# Reshaping a Minibinder for a DUF2019 Protein

The target is a DUF2019 domain-containing protein from Blautia.

Target sequence: MKSSSRELDDKFLSSGQENIRLAIALERFFELCPQDGALYGQYRDYLKKRFRPAMEKLIRARETENVKVLFGLAEVTSVQMDELLALAQKYGNTECVLWLLSKKEEQFGFGGKDMEL

Starting minibinder, the first reference: SLSEEEIFDALLDLFERALARGGAESLRAVFREVMKDFRPNFDLEDFLRRAAAKGSPTSRRLDEAYLEVREEEKRQ

Backbone model:
């Protein structure tokens, strides 16, 4: 039995401490789906707003499936991609480095003129 | 978590896609990223030996690109 999803959600919505809100969001968001309505959207929007610290925590914890989910919700720029790669390298997260490199190749390429920018 | 074989396959696929997209320059760019992002926890020379042993059609191109990037770093 979870100690109370309602208690966590209430604390997320009322807390003024960003580190507490982030920890709750990282626990609760990945248990929800879009059909959970406004609550899903509030967690999603918060994690997108706090994207770098959220991704750092996920990468450090080796929560690679959750990294992929959150990545897919953001429009990651080339600069942000390089920041994520640096974080994955910092924590020795080889699986995440490989996945991010694959996404970088798909979205931006590696110095070729593919996609005619 | 990925097995050693899954890591090898994913990395080889990345290099093969880069080669197809942008040739030797793209291979060098991928090596620069990999050397920056994996080291010291990944043995690229072992990866290259395994690619050659498996008969990858790109293994010579990979070896050449790696040597060029390694020489670049030594001149830094």
């Amino acid at each position: 039995m979870k100690s109370s999803s309602r208690e966590l959600d209430d604390k997320f919505l009322s807390s003024g401490q960003e580190n507490i809100r982030l920890a709750i969001a990282l626990e609760r968001f990945f248990e929800l789906c879009p059909q959970d309505g406004a609550l899903y959207g509030q967690y999603r929007d918060y994690l997108k707003k706090r994207f770098r610290p959220a991704m750092e925590k996920l990468i450090r914890a080796r929560e690679t499936e959750n990294v992929k989910v959150l990545f897919g919700l953001a429009e990651v720029t080339s600069v942000q991609m390089d920041e994520l790669l640096a974080l994955a390298q910092k924590y020795g997260n080889t699986e995440c480095v490989l996945w991010l490199l694959s996404k970088k190749e798909e979205q931006f390429g590696f110095g070729g003129k593919d996609m005619e920018l | 978590s990925l097995s050693e074989e899954e890591i090898f396959d994913a990395l080889l696929d990345l290099f093969e896609r880069a080669l197809a997209r942008g040739g030797a320059e793209s291979l060098r760019a991928v090596f620069r990223e990999v050397m920056k992002d994996f080291r010291p926890n990944f043995d690229l020379e072992d990866f290259l030996r395994r690619a050659a042993a498996k008969g990858s059609p790109t293994s010579r191109r990979l070896d050449e690109a790696y040597l060029e990037v390694r020489e670049e770093e030594k001149r830094q």

Every structure, contact and change in binding described here is the output of a computational model; none of it has been observed in an experiment.

## 1. E33D/F38L

What happens when two positions on the binder's helix 2 become smaller, with Glu33 changed to Asp and Phe38 to Leu?

The pair is predicted to bind far better than the starting design, and both mutations enter the reference. Asp33 keeps the salt bridge to target Lys104 and the packing on target Phe110, but no longer sits close to the like-charged Asp82. Phe38 covers target Thr94, Val97, Leu98 and Leu101, while Leu38 covers only Val97 and Leu98. Elsewhere, binder Asn41 gains a hydrogen bond to the backbone of target Gln89. A smaller side chain with fewer contacts does not obviously account for so large a gain, and the two mutations are not separated.

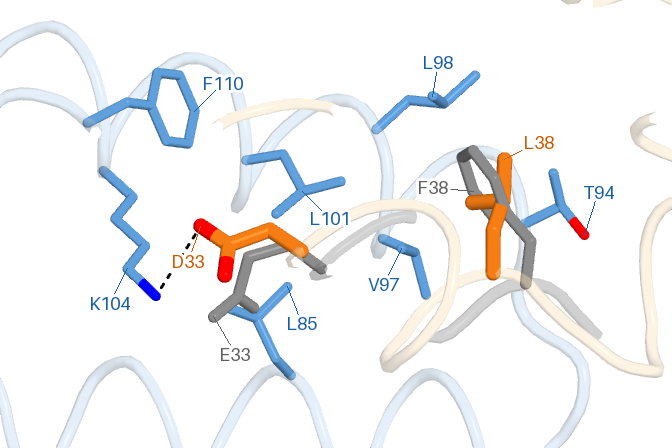
E33D and F38L, with the old side chains in gray, the new ones in orange, and target residues including Lys104, Val97, Leu98 and Phe110 in blue. Here and below, any dashes link polar atoms that lie close in one sampled model; only those that persist from model to model count as bonds in the text.

## 2. V30A/R50K

What if Val30 on helix 2 is trimmed to Ala while Arg50 on helix 3 becomes Lys?

Predicted affinity increases, and both mutations are carried forward. Ala30 still rests on target Phe110, as Val30 does. Around it, binder Ala18 now also meets Phe110, and Arg21 packs against target Gly109. A smaller residue at 30 may leave the bulky Phe110 room to settle between the binder's first two helices. Position 50 has no steady target contact before or after, so it is probably a bystander, though this step does not test it alone.

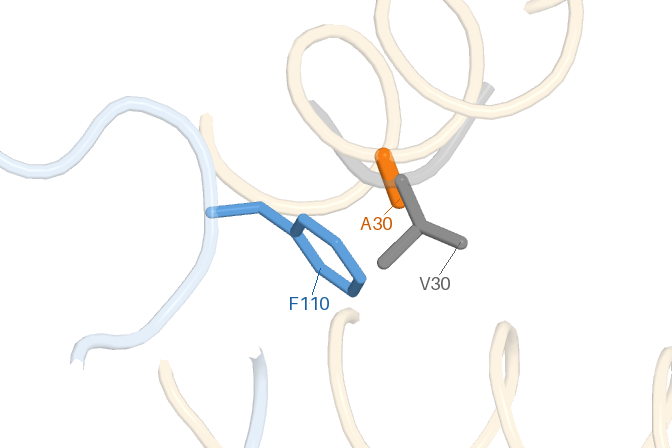
V30A beside target Phe110.

## 3. R17Y/D37H

Can Arg17 on helix 1 give way to Tyr while Asp37 on helix 2 becomes His?

The double mutation is computed to be strongly unfavorable, so the reference stays as it is. Arg17 hydrogen-bonds to target Ser102 and forms a salt bridge with target Glu105; Tyr17 only packs on Glu105. Binder Arg21 loses its own salt bridge to Glu105 as well. His37 stays against target Leu85, just as Asp37 does. The likeliest reason is that Tyr has no positive charge to offer Glu105, but a share for D37H cannot be excluded.

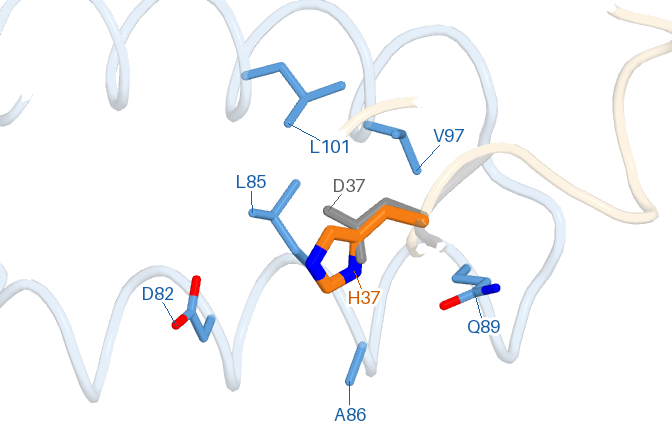
D37H, with target residues including Leu85, Gln89 and Asp82.

## 4. D37R

What does position 37 do when its Asp becomes Arg, reversing the charge?

This single mutation is predicted to bind better, and it joins the reference. Both residues pack on target Leu85, but Arg37 adds a hydrogen bond to target Gln89. Binder Arg17 also gains a hydrogen bond to the backbone of Ser102. Not everything improves: Asp33 is again close to target Asp82, and Leu38 leaves Leu98. A long, polar side chain that can lie on Leu85 and still bond to Gln89 plausibly explains the gain.

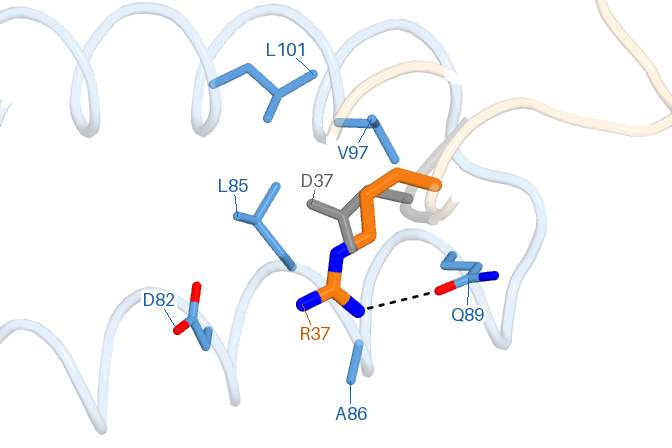
D37R, with target residues including Leu85, Gln89 and Asp82.

## 5. L14K/A18I

How does helix 1 fare with a charge at position 14, where Leu becomes Lys, and more bulk at position 18, where Ala becomes Ile?

Together they are expected to reduce affinity greatly, and neither is kept. Leu14 packs on target Leu101, Glu105 and Phe110; Lys14 exchanges all of that for a salt bridge with Glu105. Ala18 sits on Phe110, whereas Ile18 makes only slight contact with Glu105. The whole binder shifts in the model, with Ile7 leaving Leu98 and Arg17 losing its hydrogen bonds to Ser102. A charged Lys probably suits the greasy surface of Leu101 and Phe110 poorly, though A18I may do harm too.

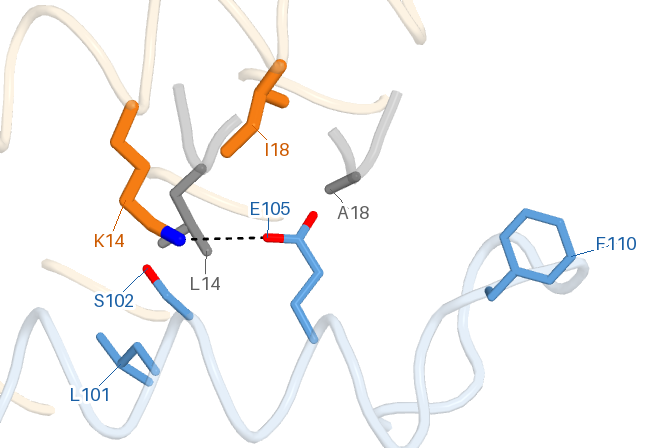
L14K and A18I, with target Leu101, Ser102, Glu105 and Phe110.

## 6. L11F/R21K

Is Lys an adequate stand-in for Arg21 on helix 1, when Leu11 on the same helix also becomes Phe?

The combination is predicted to bind far worse, so the reference does not change. Phe11 packs on target Leu98, as Leu11 does. Arg21 pairs with Glu105, hydrogen-bonds to the backbone of Glu105 and Glu106, and packs on Gly109. Lys21 keeps the salt bridge but loses those hydrogen bonds and the Gly109 contact. Lys matches Arg in charge but has fewer groups for hydrogen bonding, which may be the cost here; the larger Phe11 remains a possible contributor.

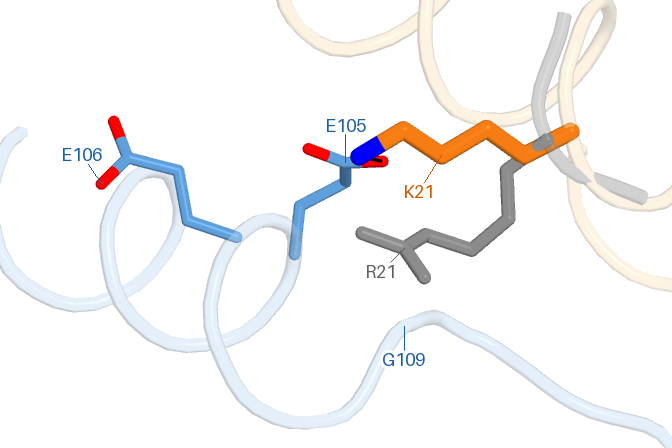
R21K, with target Glu105, Glu106 and Gly109.

## 7. R17H/R21W

What if both helix 1 arginines are replaced at once, Arg17 by His and Arg21 by Trp?

Predicted affinity decreases sharply, and both mutations are dropped. In the reference, Arg17 and Arg21 each form a salt bridge with target Glu105 and hydrogen-bond to the target's backbone, Arg17 at Ser102 and Arg21 at Glu105 and Glu106. For the variant, the model settles on no reliable placement, so there are no new contacts to interpret. Trp is uncharged and His is mostly so at neutral pH, which likely leaves Glu105 without a strong partner.

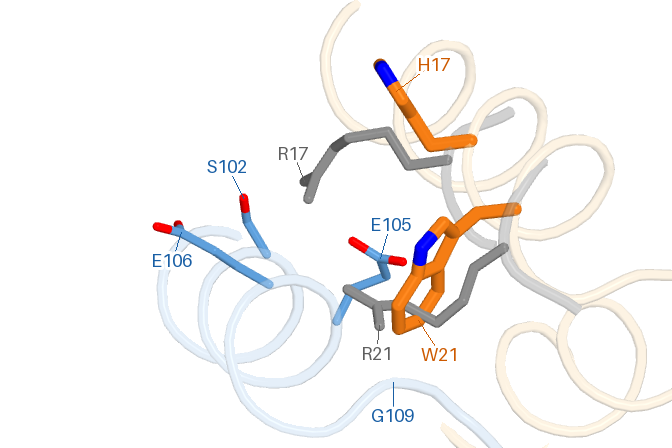
R17H and R21W laid onto the earlier design's pose, with target Ser102, Glu105, Glu106 and Gly109.

## 8. K36E

Does the charge at position 36 on helix 2 matter, if Lys becomes Glu?

The mutation is computed to be neutral, and the reference keeps Lys36. The contact here is a hydrogen bond from the binder's own backbone to target Gln89, and it survives the change. Leu11's packing on Leu98 and Arg17's hydrogen bond to the Ser102 backbone disappear, with no predicted penalty overall. Since the backbone makes the bond, the identity of the side chain probably matters little.

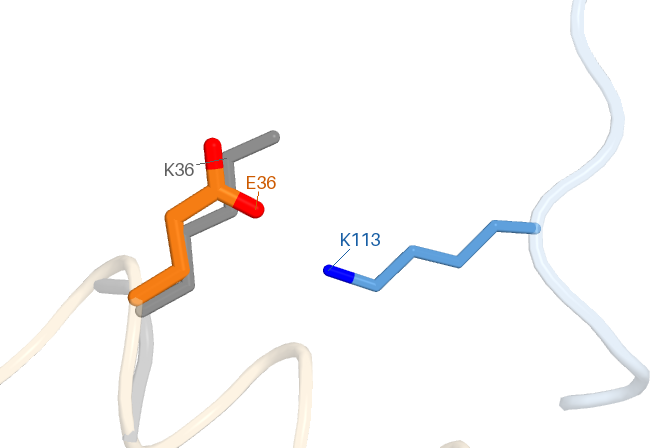
K36E, with target Lys113.

## 9. E25Q

Can a residue without a steady target contact be put to use, with Glu25 on helix 2 becoming Gln?

Predicted affinity stays about the same, and the mutation is not adopted. Gln25 now packs on target Met115, a new contact, while Arg17 loses its hydrogen bond to the Ser102 backbone. One added touch from a polar side chain appears to be worth little here.

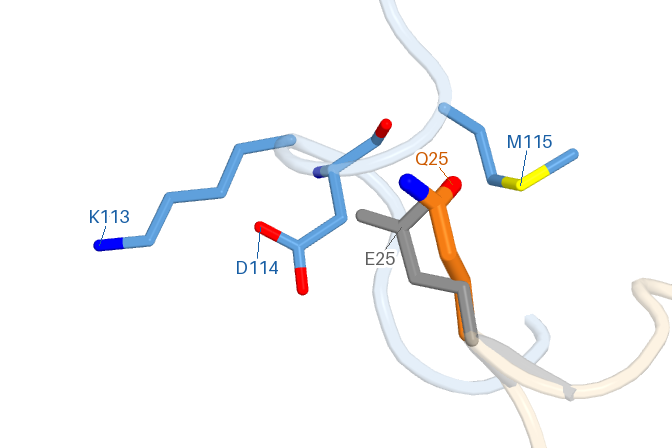
E25Q, with target Lys113, Asp114 and Met115.

## 10. R37H

Would His serve as well as the Arg now at position 37?

It is predicted to bind worse, so Arg37 stays. His37 still packs on target Leu85 but lacks the hydrogen bond to Gln89. Leu38 regains Leu98, while Arg21 gives up its hydrogen bond to the Glu106 backbone. The shorter His probably cannot do both of Arg's jobs, which agrees with the gain from Asp to Arg at this position.

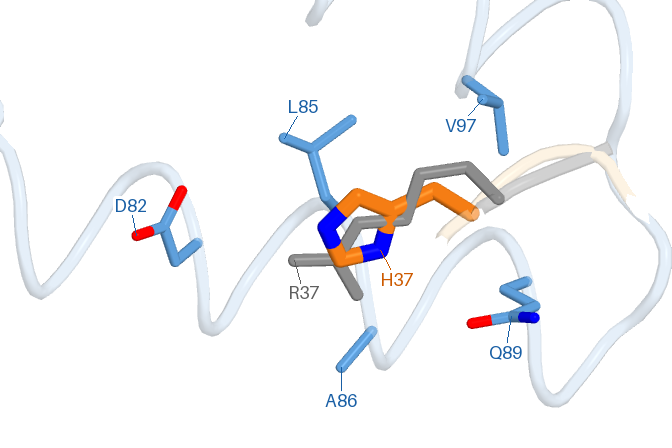
R37H, with target residues including Leu85, Ala86 and Gln89.

## 11. A29I

Does a larger greasy side chain help at position 29 on helix 2, where Ala becomes Ile?

No clear change is predicted, and Ala29 remains in the reference. Ile29 keeps the contact with target Phe110 and reaches Met115 too, and binder Ser26 also comes to touch Phe110. Arg17 again loses its bond to the Ser102 backbone. The contacts do not show why the extra packing earns nothing.

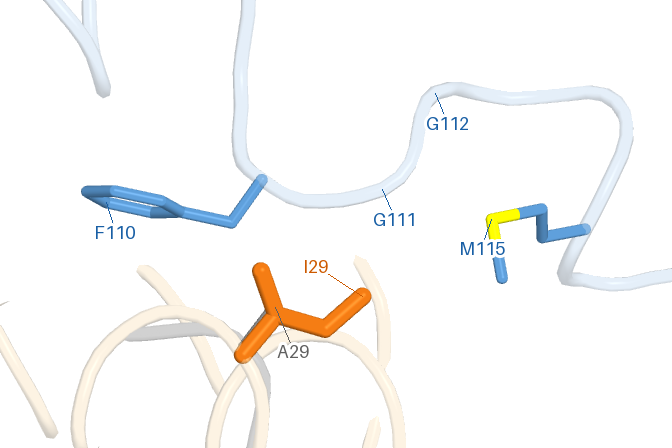
A29I, with target Phe110, Gly111, Gly112 and Met115.

## 12. L14F/R37K

What follows if Leu14 on helix 1 becomes Phe and Arg37 on helix 2 becomes Lys?

The pair is expected to reduce affinity greatly, and the reference stands. Phe14 still packs on target Leu101 and Phe110 and adds Ser102, but leaves Glu105. Lys37 holds on to Leu85 and loses the hydrogen bond to Gln89. Arg17 and Arg21 also give up some of their contacts around Ser102 and Glu105. Phe14's extra bulk may disturb these neighbors, but the step cannot divide the loss between the two mutations.

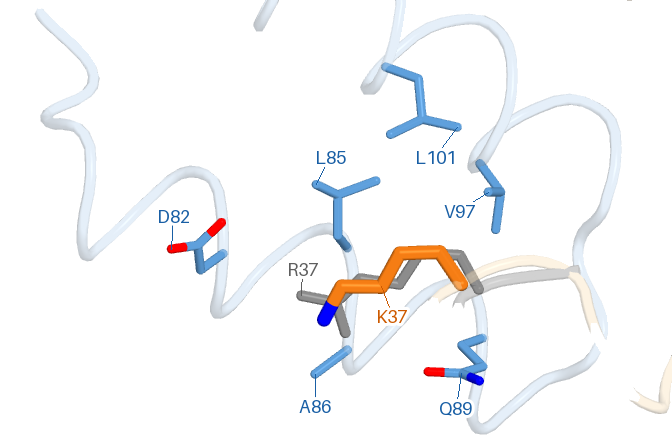
R37K, with target residues including Leu85, Gln89 and Asp82.

## 13. D33E/L62I

Does it matter if Asp33 returns to the longer Glu, while Leu62 on helix 4 becomes Ile?

Predicted binding is essentially unchanged, and neither mutation is taken up. Glu33 makes the same contacts as Asp33: a salt bridge with target Lys104, packing on Leu101 and Phe110, and an uneasy closeness to Asp82. Position 62 has no steady target contact with either residue. Both acids carry the same charge, so either can probably serve Lys104.

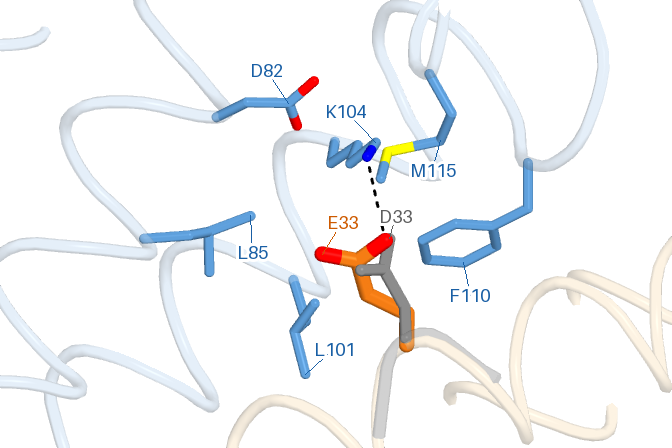
D33E, with target residues including Lys104, Asp82 and Phe110.

## 14. R17L/K36D

Can a greasy Leu replace Arg17, with Lys36 changed to Asp alongside it?

This double mutation is predicted to bind far worse, and the reference is retained. Leu17 has only a faint contact with target Glu105, in place of Arg17's salt bridge and its hydrogen bonds to Ser102. Asp36 keeps the backbone hydrogen bond to Gln89, and Arg37 even gains a salt bridge with Asp82. Leu offers neither charge nor hydrogen bonds, so R17L is the likelier culprit, especially as K36E alone is neutral.

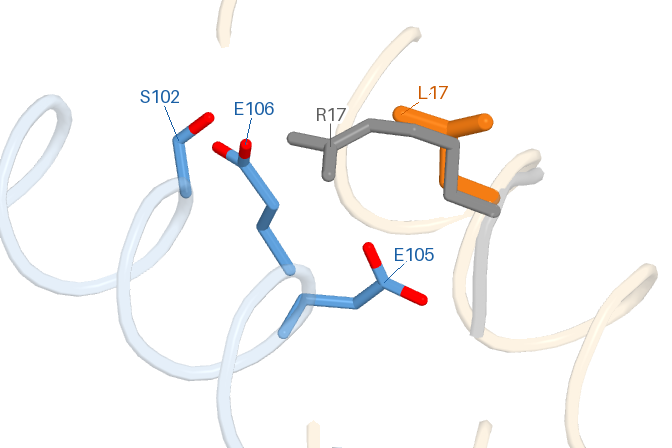
R17L, with target Ser102, Glu105 and Glu106.

## 15. E25H/A30H

How does helix 2 respond to two histidines, at positions 25 and 30?

The pair is computed to be unfavorable, and both are rejected. His30 packs on target Glu105 rather than on Phe110, where Ala30 sits. Leu14 also loses Phe110, and Arg21 loses its hydrogen bond to the Glu105 backbone. His25 finds no steady contact. The larger, more polar His30 probably fits poorly beside Phe110, although E25H is not ruled out as a contributor.

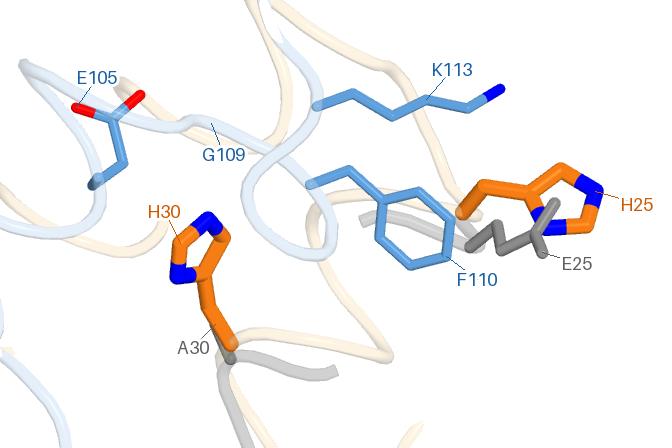
E25H and A30H, with target Glu105, Gly109, Phe110 and Lys113.

## 16. R37Y

Might an aromatic residue do Arg37's work, if it becomes Tyr?

The model expects about the same affinity, and Arg37 is kept. Tyr37 packs on target Leu85 and Ala86 but has no hydrogen bond to Gln89. Leu38 picks up Thr94, while Arg17 loses its bond to the Ser102 backbone. The broad aromatic ring may make up in packing what it gives up in polar contact.

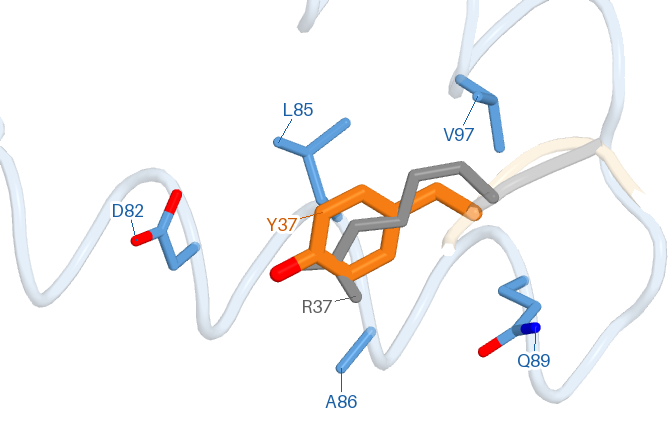
R37Y, with target residues including Leu85, Ala86 and Gln89.

## The best design

The best design is the reference in place since step 4. It carries E33D, F38L, V30A, R50K and D37R, and is predicted to bind far better than the starting minibinder.

Best design: SLSEEEIFDALLDLFERALARGGAESLRAAFRDVMKRLRPNFDLEDFLRKAAAKGSPTSRRLDEAYLEVREEEKRQ

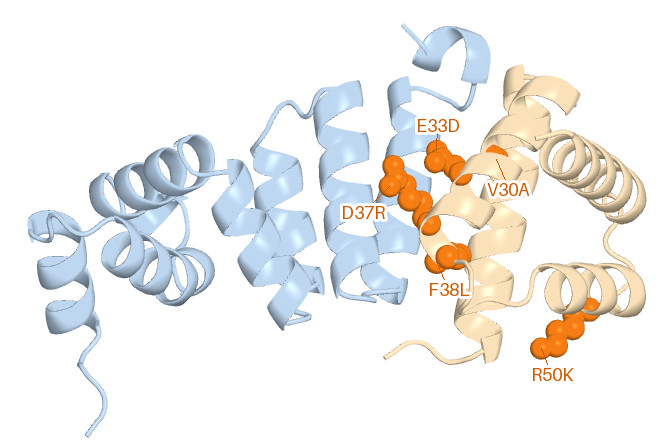
The whole complex, with the target in pale blue, the binder in pale orange, and the side chains that differ from the start as orange spheres.

## What this target wants from a binder

The predictions favor two arginines on helix 1, at 17 and 21, facing target Ser102, Glu105 and Glu106. Every step that replaces either one is predicted to lose heavily, though always with a second mutation present. Even Lys21, which keeps its salt bridge, appears in a losing pair.

Between the helices, target Phe110 favors small, greasy neighbors. Ala suits position 30, and His there appears in a losing pair. Ala29 can grow to Ile without predicted gain or loss. Leu14 covers Leu101 and Phe110, and the pairs containing Lys or Phe there both fare much worse. Leu38 arrives with a large predicted gain, but shares it with E33D.

Position 37 favors a side chain that covers Leu85 and adds something more: Arg through Gln89, or Tyr through Ala86. Asp and His fall short in single comparisons. At 33, an acid facing Lys104 is favored, and Asp and Glu look interchangeable in the later reference. Positions 25 and 36 tolerate the single changes tried, so they are poor places to look for large gains.

Above all, the predictions advise against giving up the positive charges opposite Glu105, or putting charge or excess bulk against Leu101 and Phe110.